Mutating a minibinder against a DUF371 domain-containing protein

The starting design is a 92-residue minibinder that sits with its beta strands against the DUF371 domain-containing protein from Methanomicrobiales. All structures and binding changes here come from computer prediction, not from lab work.

Target sequence: MLRNLHRRAPLISMGMELRERFFCFGHRYVTGTHRTTLEVTSETHLTPAGTCILGIGADRGAAGLGERFRKALANDRAEIFTVFAVGGESFTVNAKGSSTMTLDHPTDMVWRRSGYVCGRTVAIHADQTARSFPKSMIRSLQEGARMDVEMIVTIPDPDV

Starting binder: MTVEEFKEELKEKYGLEMEIEEDQQSSGIMTIVWIELIKASGVAFLPDKEGKLKAVLQKKDGSRKLYEDPEDFLEKYKDDILEVYKKKKEEQ

The two are predicted to dock like this:
């Protein structure tokens, strides 16, 4: 059998991947109940009415993400994978970017199940929201624990 | 009308079952109904500062267009809205 590799180079495109890491803290009033969004904010005040908020006291909002990272999020082909880690557990959210993202809010970052974009929106079409978090992670957040967040954006080549 | 009343109108008149999205703001919680489109990124139905419901079209180039009357928007974009909704139901 002639096991000749195709002499043509494979037509593969190398995608772009960028990562951003930050942190926030829980609060006794974290509920983990919001059905359509989840939020991390650099503000430190929280009441039970803020049912989308999982983390406060973050070291940045949407505008504080690195410039190159923000440009990658603001792409209709961007795929966003976010890992939330607290209390020895982790939870992941898959979502999309959007060319309509402005990423200019100074304190807030919002992951949305919908496609709606405002300056706070860092991810759309999220497959998980605040309500999706395991109860054990919510309990850790209610004790004020630090939550570490890693966002990973991938833009598949060749649609540049 | 309220966003909740509008959601029911969409269901009753057009058969569209939409979710209400809530945003935490410093002044309280803002409510939004989002509908995807083919000819644009989508439309957000949300109250203005006086509580009056408006439609904000998000175009694919990142620009936005305000419709003062949500019913005017629905009349113009009905076919686009229904086509997207039908495709989503077929994918389930």
């Amino acid at each position: 059998m002639l096991r000749n590799l195709h002499r043509r180079a494979p037509l593969i495109s190398m995608g772009m991947e960028l990562r951003e890491r930050f942190f926030c803290f829980g609060h006794r009033y974290v509920t983990g109940t919001h059905r359509t969004t989840l939020e991390v904010t650099s503000e430190t005040h929280l009441t039970p009415a803020g049912t989308c908020i999982l983390g406060i006291g973050a070291d940045r909002g949407a505008a504080g993400l690195g410039e190159r990272f923000r440009k990658a999020l603001a792409n209709d082909r961007a795929e966003i994978f976010t890992v939330f880690a607290v209390g020895g557990e982790s939870f992941t959210v898959n979502a999309k970017g959007s060319s309509t993202m402005t990423l200019d809010h100074p304190t807030d970052m919002v992951w949305r199940r919908s496609g709606y974009v405002c300056g706070r929106t860092v991810a759309i079409h999220a497959d998980q929201t605040a309500r999706s978090f395991p109860k054990s992670m919510i309990r850790s957040l209610q004790e004020g624990a630090r939550m570490d967040v890693e966002m990973i954006v991938t833009i598949p080549d060749p649609d540049v | 009308m309220t966003v909740e009343e509008f959601k029911e109108e969409l269901k009753e008149k057009y058969g569209l079952e939409m979710e209400i999205e809530e945003d935490q703001q410093s002044s309280g919680i803002m409510t939004i109904v989002w509908i995807e489109l083919i000819k644009a990124s989508g439309v957000a139905f949300l109250p203005d500062k006086e509580g009056k419901l408006k439609a904000v079209l998000q175009k694919k180039d990142g620009s936005r267009k305000l419709y003062e009357d949500p019913e005017d928007f629905l009349e113009k974009y009905k076919d686009d809205i229904l086509e997207v909704y039908k495709k989503k139901k077929e994918e389930q």

The binder's first strand and its flanking loops lie by target His34 to Thr37 and form salt bridges with target Arg112, Arg113 and Arg120. Binder Ile32, Trp34, Ala44 and Leu46 gather around target Tyr116, while binder Gln58 and Arg64 hydrogen bond to the backbone of target Val117. Every mutation is in the binder, and each mutant is compared with its parent, the best design up to that point.

If Glu36 to Val and Leu46 to Gly are made, the binder is predicted to bind the target far worse. In the parent, Glu36 hydrogen bonds to target His125 and Leu46 rests against target Tyr116. Valine cannot make that bond, and glycine has no side chain to offer the ring. The mutant has no reliable placement on the target, so these explanations are inferred from the parent.

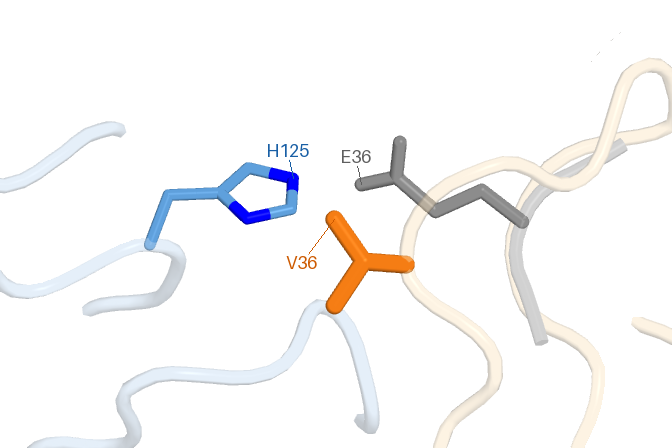
Glu36 to Val near target His125, overlaid on the parent's pose, with the old side chain gray, the new one orange and target residues blue. These views use one predicted model apiece and draw its polar contacts as dashes; the text counts only contacts that most of the models share.

Following Gln24 to Leu and Trp34 to Glu, the modelled complex is far less stable. Loop residue Gln24 lies against target Gly50 and Ile53, and Trp34, on the second strand, covers target Ser114 to Tyr116. Trading a broad aromatic face for a small charged group probably strips away packing, though the leucine may contribute too.

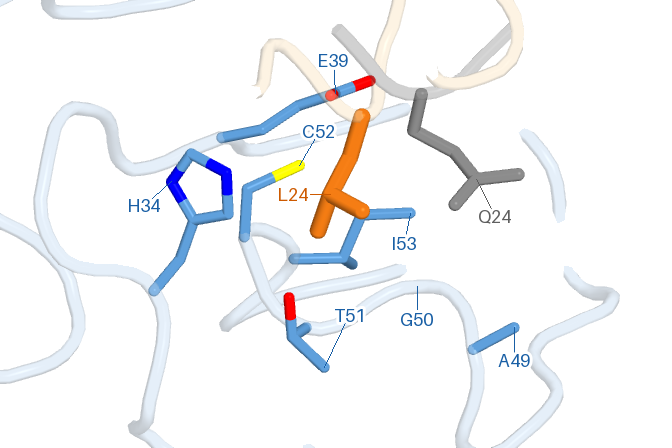
Gln24 to Leu on the parent's pose, near target His34, Glu39 and Ala49 to Ile53.

If we introduce Gln24 to Pro, Leu46 to Gln and Asp80 to Glu, we see looser predicted binding. The backbone of Gln24 hydrogen bonds to target Arg120, and proline could bend it out of position. Glutamine at 46 puts a polar amide where leucine meets target Tyr116. Asp80, in a helix, has no consistent contact to lose.

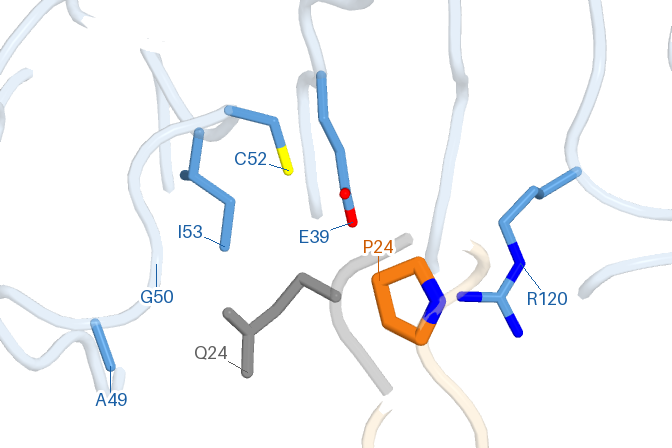
Gln24 to Pro among target Glu39, Gly50, Ile53 and Arg120.

Gln58 to Leu with Lys60 to Met is computed to be unfavorable for binding. Leucine cannot replace the hydrogen bond from Gln58, on the fourth strand, to the backbone of target Val117. Lys60 reaches target Ser99 through its own backbone, which methionine could in principle still do. That makes position 58 the likelier cause, though neither is tested alone.

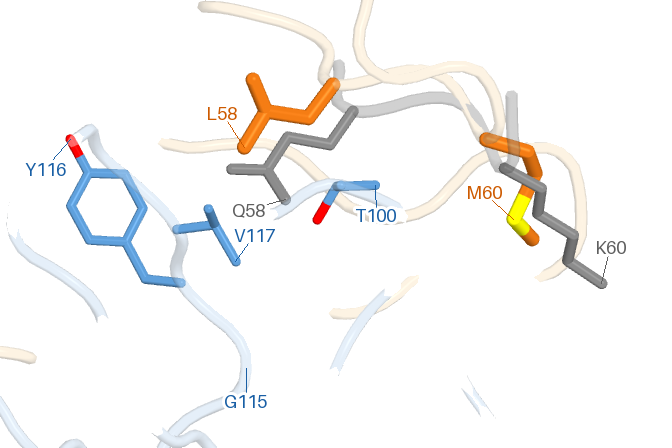
Gln58 to Leu and Lys60 to Met, with target Thr100 and Gly115 to Val117.

With Ile20 to Thr, Leu46 to Ser and Gly62 to Asn, the binder is expected to bind far worse. Ile20 and Gly62 only graze target Thr36 and Thr100, respectively. Leu46 has the more substantial contact, and a small polar serine would probably leave a gap beside target Tyr116.

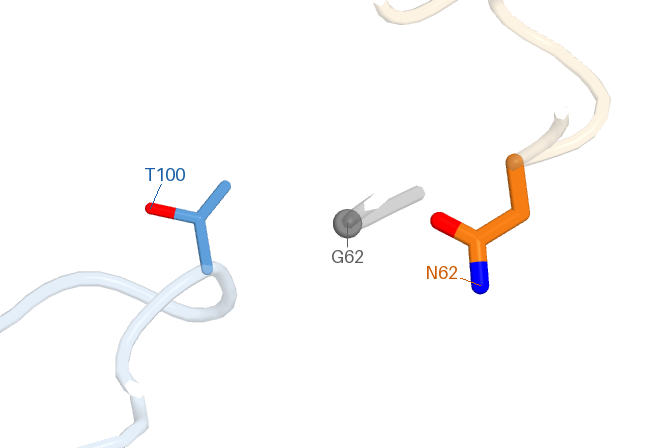
Gly62 to Asn on the parent's pose, beside target Thr100.

Following Ala40 to Ser, Leu46 to Met and Arg64 to Lys, the predicted complex is more stable, and this mutant becomes the parent. Met46 still packs against target Tyr116, as suits a flexible hydrophobic side chain. Lys64 keeps the hydrogen bond to the backbone of target Val117, and position 40 has no consistent contact before or after. Elsewhere, the backbone of binder Glu22 gains a bond to target Thr37, and binder Gln58 gains one to the backbone of target Gly115. The gain cannot be assigned to any one mutation.

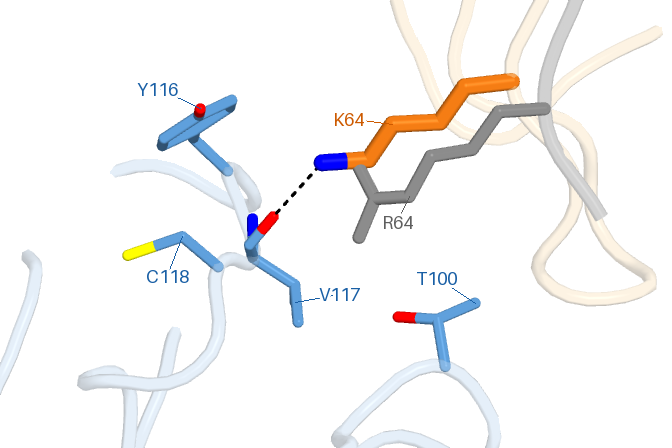
Arg64 to Lys, with target Thr100, Tyr116, Val117 and Cys118.

Introduce Ile35 to Leu, Lys39 to Phe and Lys59 to Leu, and the model gives far looser binding. Ile35 and Lys39 make no lasting contact with the target, and Lys59 merely brushes target Thr100. The contacts do not explain a drop this large.

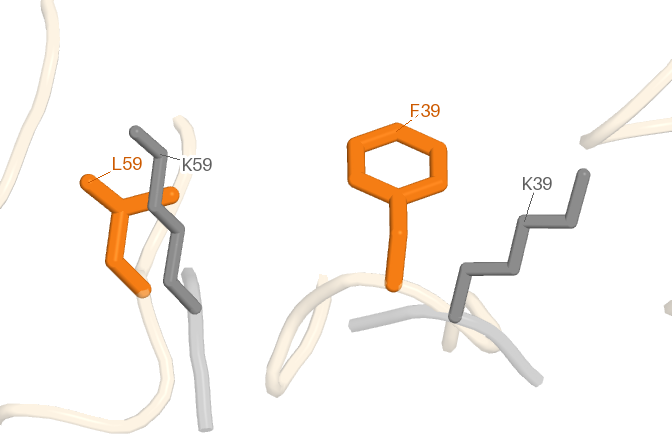
Lys59 to Leu and Lys39 to Phe, with no target residue close enough to draw.

Trp34 to Gln, Met46 to Ile and Gln58 to Trp together are predicted to be very unfavorable for binding. All three sit on the target's Ser114 to Val117 loop. Glutamine lacks the broad ring of Trp34, and branched isoleucine may fit target Tyr116 less well than methionine. A bulky tryptophan at 58 is unlikely to reproduce the amide's bonds to the backbone of target Gly115 and Val117.

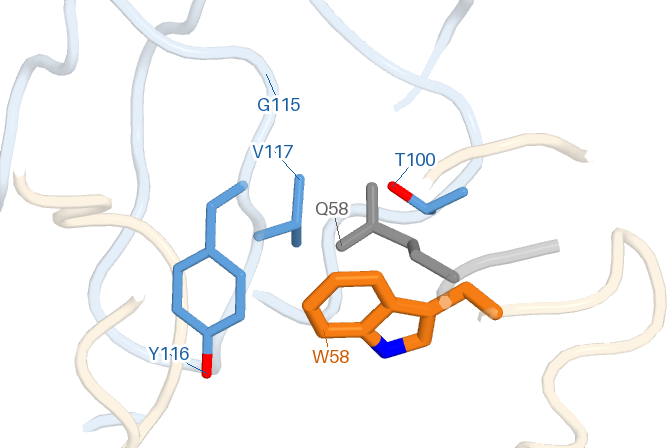
Gln58 to Trp on the parent's pose, near target Thr100 and Gly115 to Val117.

If Glu21 to Pro, Glu22 to Phe and Ile32 to Pro are made, the binder is predicted to bind far worse. Glu21 forms a salt bridge with target Arg112, the Glu22 backbone bonds to target His34 and Thr37, and Ile32 leans on target Tyr116. Proline has no backbone NH and fits poorly in strands, so placing it in both the first and second strands may distort the binding face.

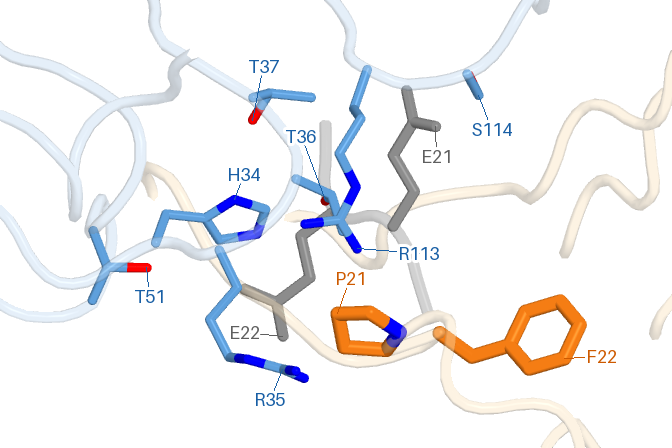
Glu21 to Pro and Glu22 to Phe on the parent's pose, near target His34 to Thr37, Arg113 and Ser114.

Following Glu21 to Met and Lys39 to Phe, the computed complex is far less stable. Methionine cannot keep the salt bridge from Glu21 to target Arg112 or its hydrogen bond to target Ser114, while loop residue Lys39 has no regular target partner. Those losses may matter in this particular sequence, but the mutant gives no dependable structure to confirm it.

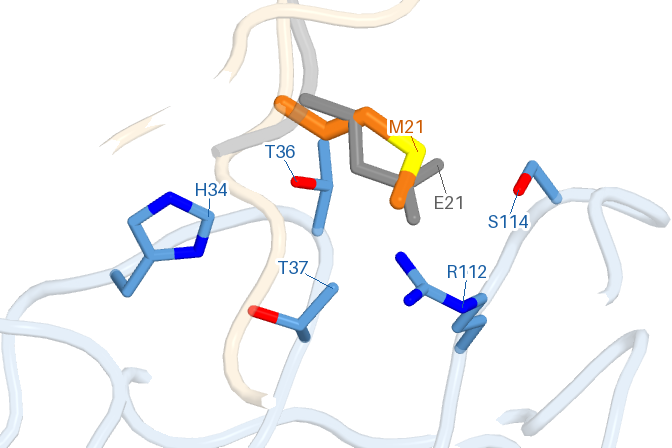
Glu21 to Met on the parent's pose, near target Thr36, Thr37, Arg112 and Ser114.

If we introduce Ala44 to Leu and Gln58 to Arg, we see far looser predicted binding. Ala44, on the third strand, sits against target Tyr116, where leucine may not have room. Arginine can donate hydrogen bonds, but it is longer than Gln58 and may overshoot the backbone of target Gly115 and Val117.

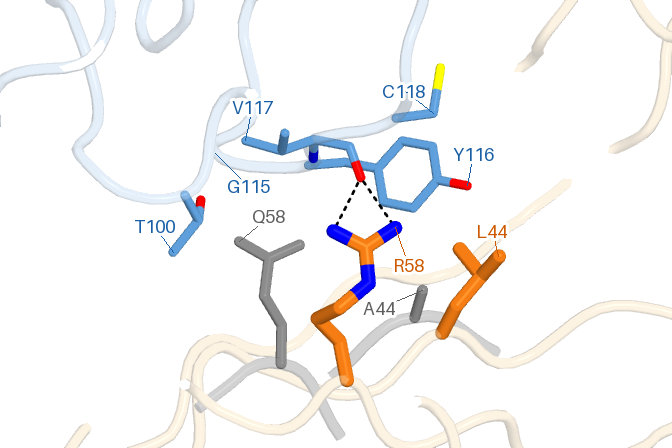
Gln58 to Arg and Ala44 to Leu, with target Thr100 and Gly115 to Cys118.

Met18 to Lys, Glu21 to Met and Lys39 to Phe together are predicted to be favorable for binding, and this mutant is the new parent. The binder shifts on the target. Met21 packs against target Thr36, Arg113 and Ser114 in place of glutamate's polar bonds, and binder Glu19 loses its salt bridge to target Arg113. The backbone of binder Glu22 now bonds to target Thr36, binder Asp23 to target Ser114, and binder Gln24 rests on target His34.

Only Lys18 separates this mutant from the earlier Met21 and Phe39 pair, so it makes the difference in this background, and the Glu21 salt bridge is evidently dispensable. Yet position 18 has no consistent target contact as either residue, and neither does position 39. The lysine may act indirectly, through the shape or charge of its loop.

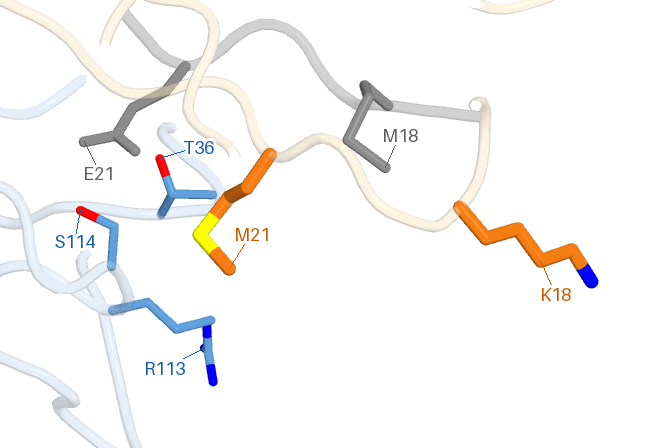
Glu21 to Met and Met18 to Lys, with the old binder overlaid on the new pose, by target Thr36, Arg113 and Ser114.

With Gln24 to Trp, Ser26 to Tyr and Ile32 to Met, the binder is expected to bind far worse. In the shifted pose, the Gln24 side chain hydrogen bonds to target Thr37, Glu39 and Arg120, a polar niche that tryptophan probably cannot satisfy. Tyrosine adds bulk where Ser26 just skims target Arg120, and methionine alters the packing against target Tyr116.

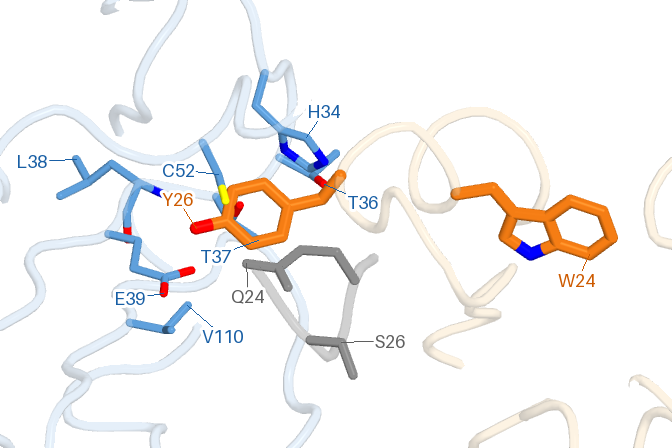
Gln24 to Trp and Ser26 to Tyr on the parent's pose, near target His34, Thr37, Glu39 and Cys52.

Following Gln25 to Val, Trp34 to Asn and Gln58 to Lys, the modelled complex is far less stable. Valine cannot make the hydrogen bonds from Gln25 to target Arg112 and Arg120. Asparagine covers much less of target Ser114 to Tyr116 than tryptophan does, and lysine may not match the geometry of the Gln58 amide on the target backbone.

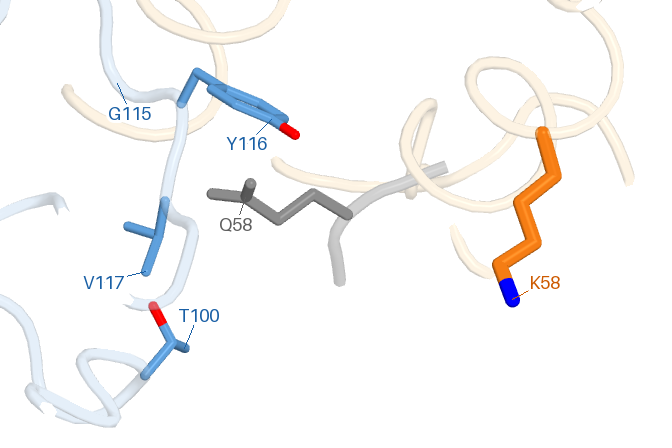
Gln58 to Lys on the parent's pose, near target Thr100 and Gly115 to Val117.

Introduce Ser26 to Asp, Ile32 to Leu and Glu36 to Val, and the prediction is far looser binding. Aspartate near target Arg120 looks reasonable, and leucine is a modest change beside target Tyr116. Valine again removes the Glu36 hydrogen bond to target His125, a plausible but unproven cause.

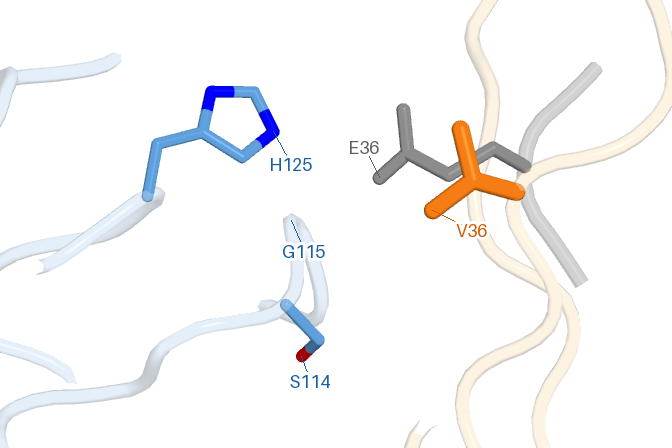
Glu36 to Val on the parent's pose, near target Ser114, Gly115 and His125.

Glu9 to Leu with Met30 to Pro is computed to be favorable for binding, and this mutant becomes the parent. Neither position holds a contact with the target before or after. Elsewhere, binder Phe39 now packs against target Asp76 and Lys96, and the backbone of binder Gln25 bonds to target Arg120. Leucine may stabilize the first helix, or proline may stiffen its loop, but either effect would be indirect.

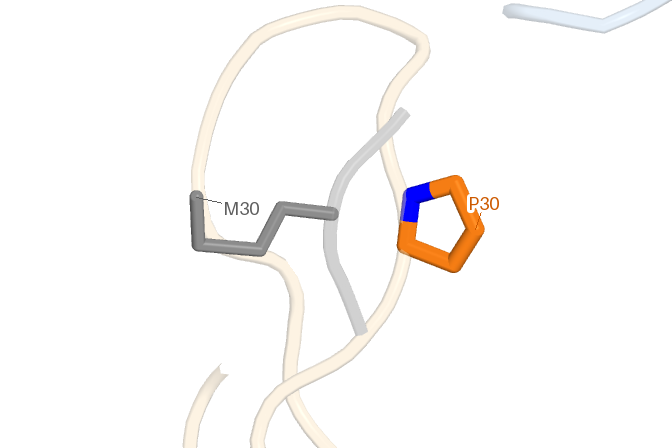
Met30 to Pro, with no target residue close enough to draw.

If Glu22 to Ala, Asp23 to Ile and Ser40 to Asp are made, the binder is predicted to bind far worse. Glu22 bonds to target Thr36 through its backbone, which alanine could retain. Isoleucine, however, cannot replace the Asp23 salt bridge to target Arg112 or its hydrogen bond to target Ser114. Aspartate may also upset the bond that Ser40 now makes to target Ser98.

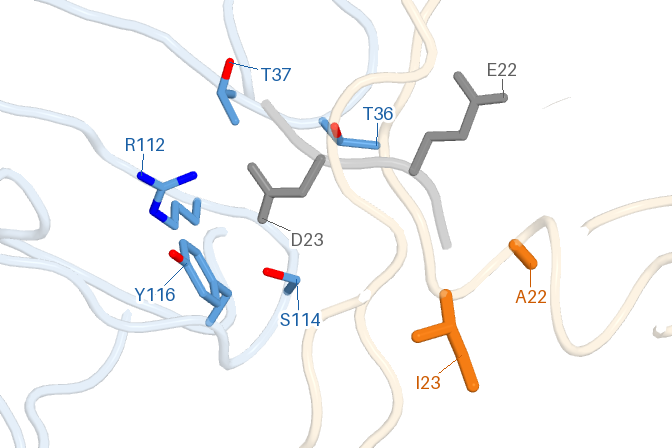
Asp23 to Ile and Glu22 to Ala on the parent's pose, near target Thr36, Arg112 and Ser114.

The best design overall is the mutant that adds Leu9 and Pro30 and also carries Lys18, Met21, Phe39, Ser40, Met46 and Lys64. It is predicted to bind far better than the starting design, with a confidently modelled interface.

Final binder: MTVEEFKELLKEKYGLEKEIMEDQQSSGIPTIVWIELIFSSGVAFMPDKEGKLKAVLQKKDGSKKLYEDPEDFLEKYKDDILEVYKKKKEEQ

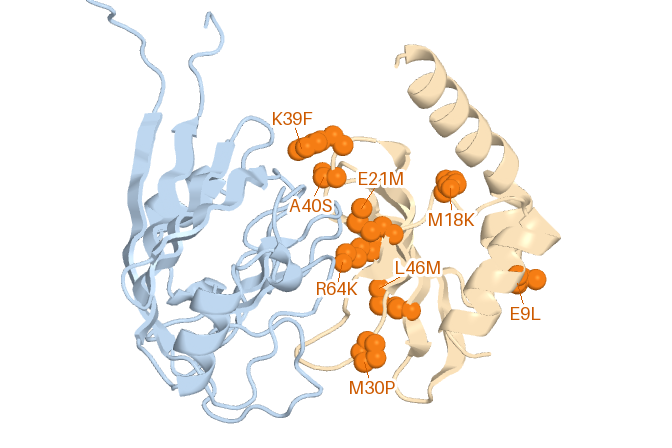
The final complex, with the target pale blue, the binder pale orange and side chains that differ from the start as orange spheres.

The predictions favor a binder that surrounds target Tyr116 with hydrophobic side chains: Ile32, a broad Trp34, a small Ala44, and methionine or leucine at 46. Around that patch they favor Gln58 and lysine or arginine at 64 bonding to the loop's backbone, and Glu36 reaching target His125. Along the first strand and the loop after it, they favor an acidic Asp23 for target Arg112, glutamine in the polar niche at 24, and backbone bonds from positions 22, 24 and 25. Met21 and Phe39 add packing, but are favored only in designs that also have Lys18.

Since the mutations come in groups, these preferences are inferred from combinations. The predictions argue against small or polar residues at 34 and 46, replacing Gln24 or Gln58, hydrophobic residues at 23 and 36, and proline within the binding strands.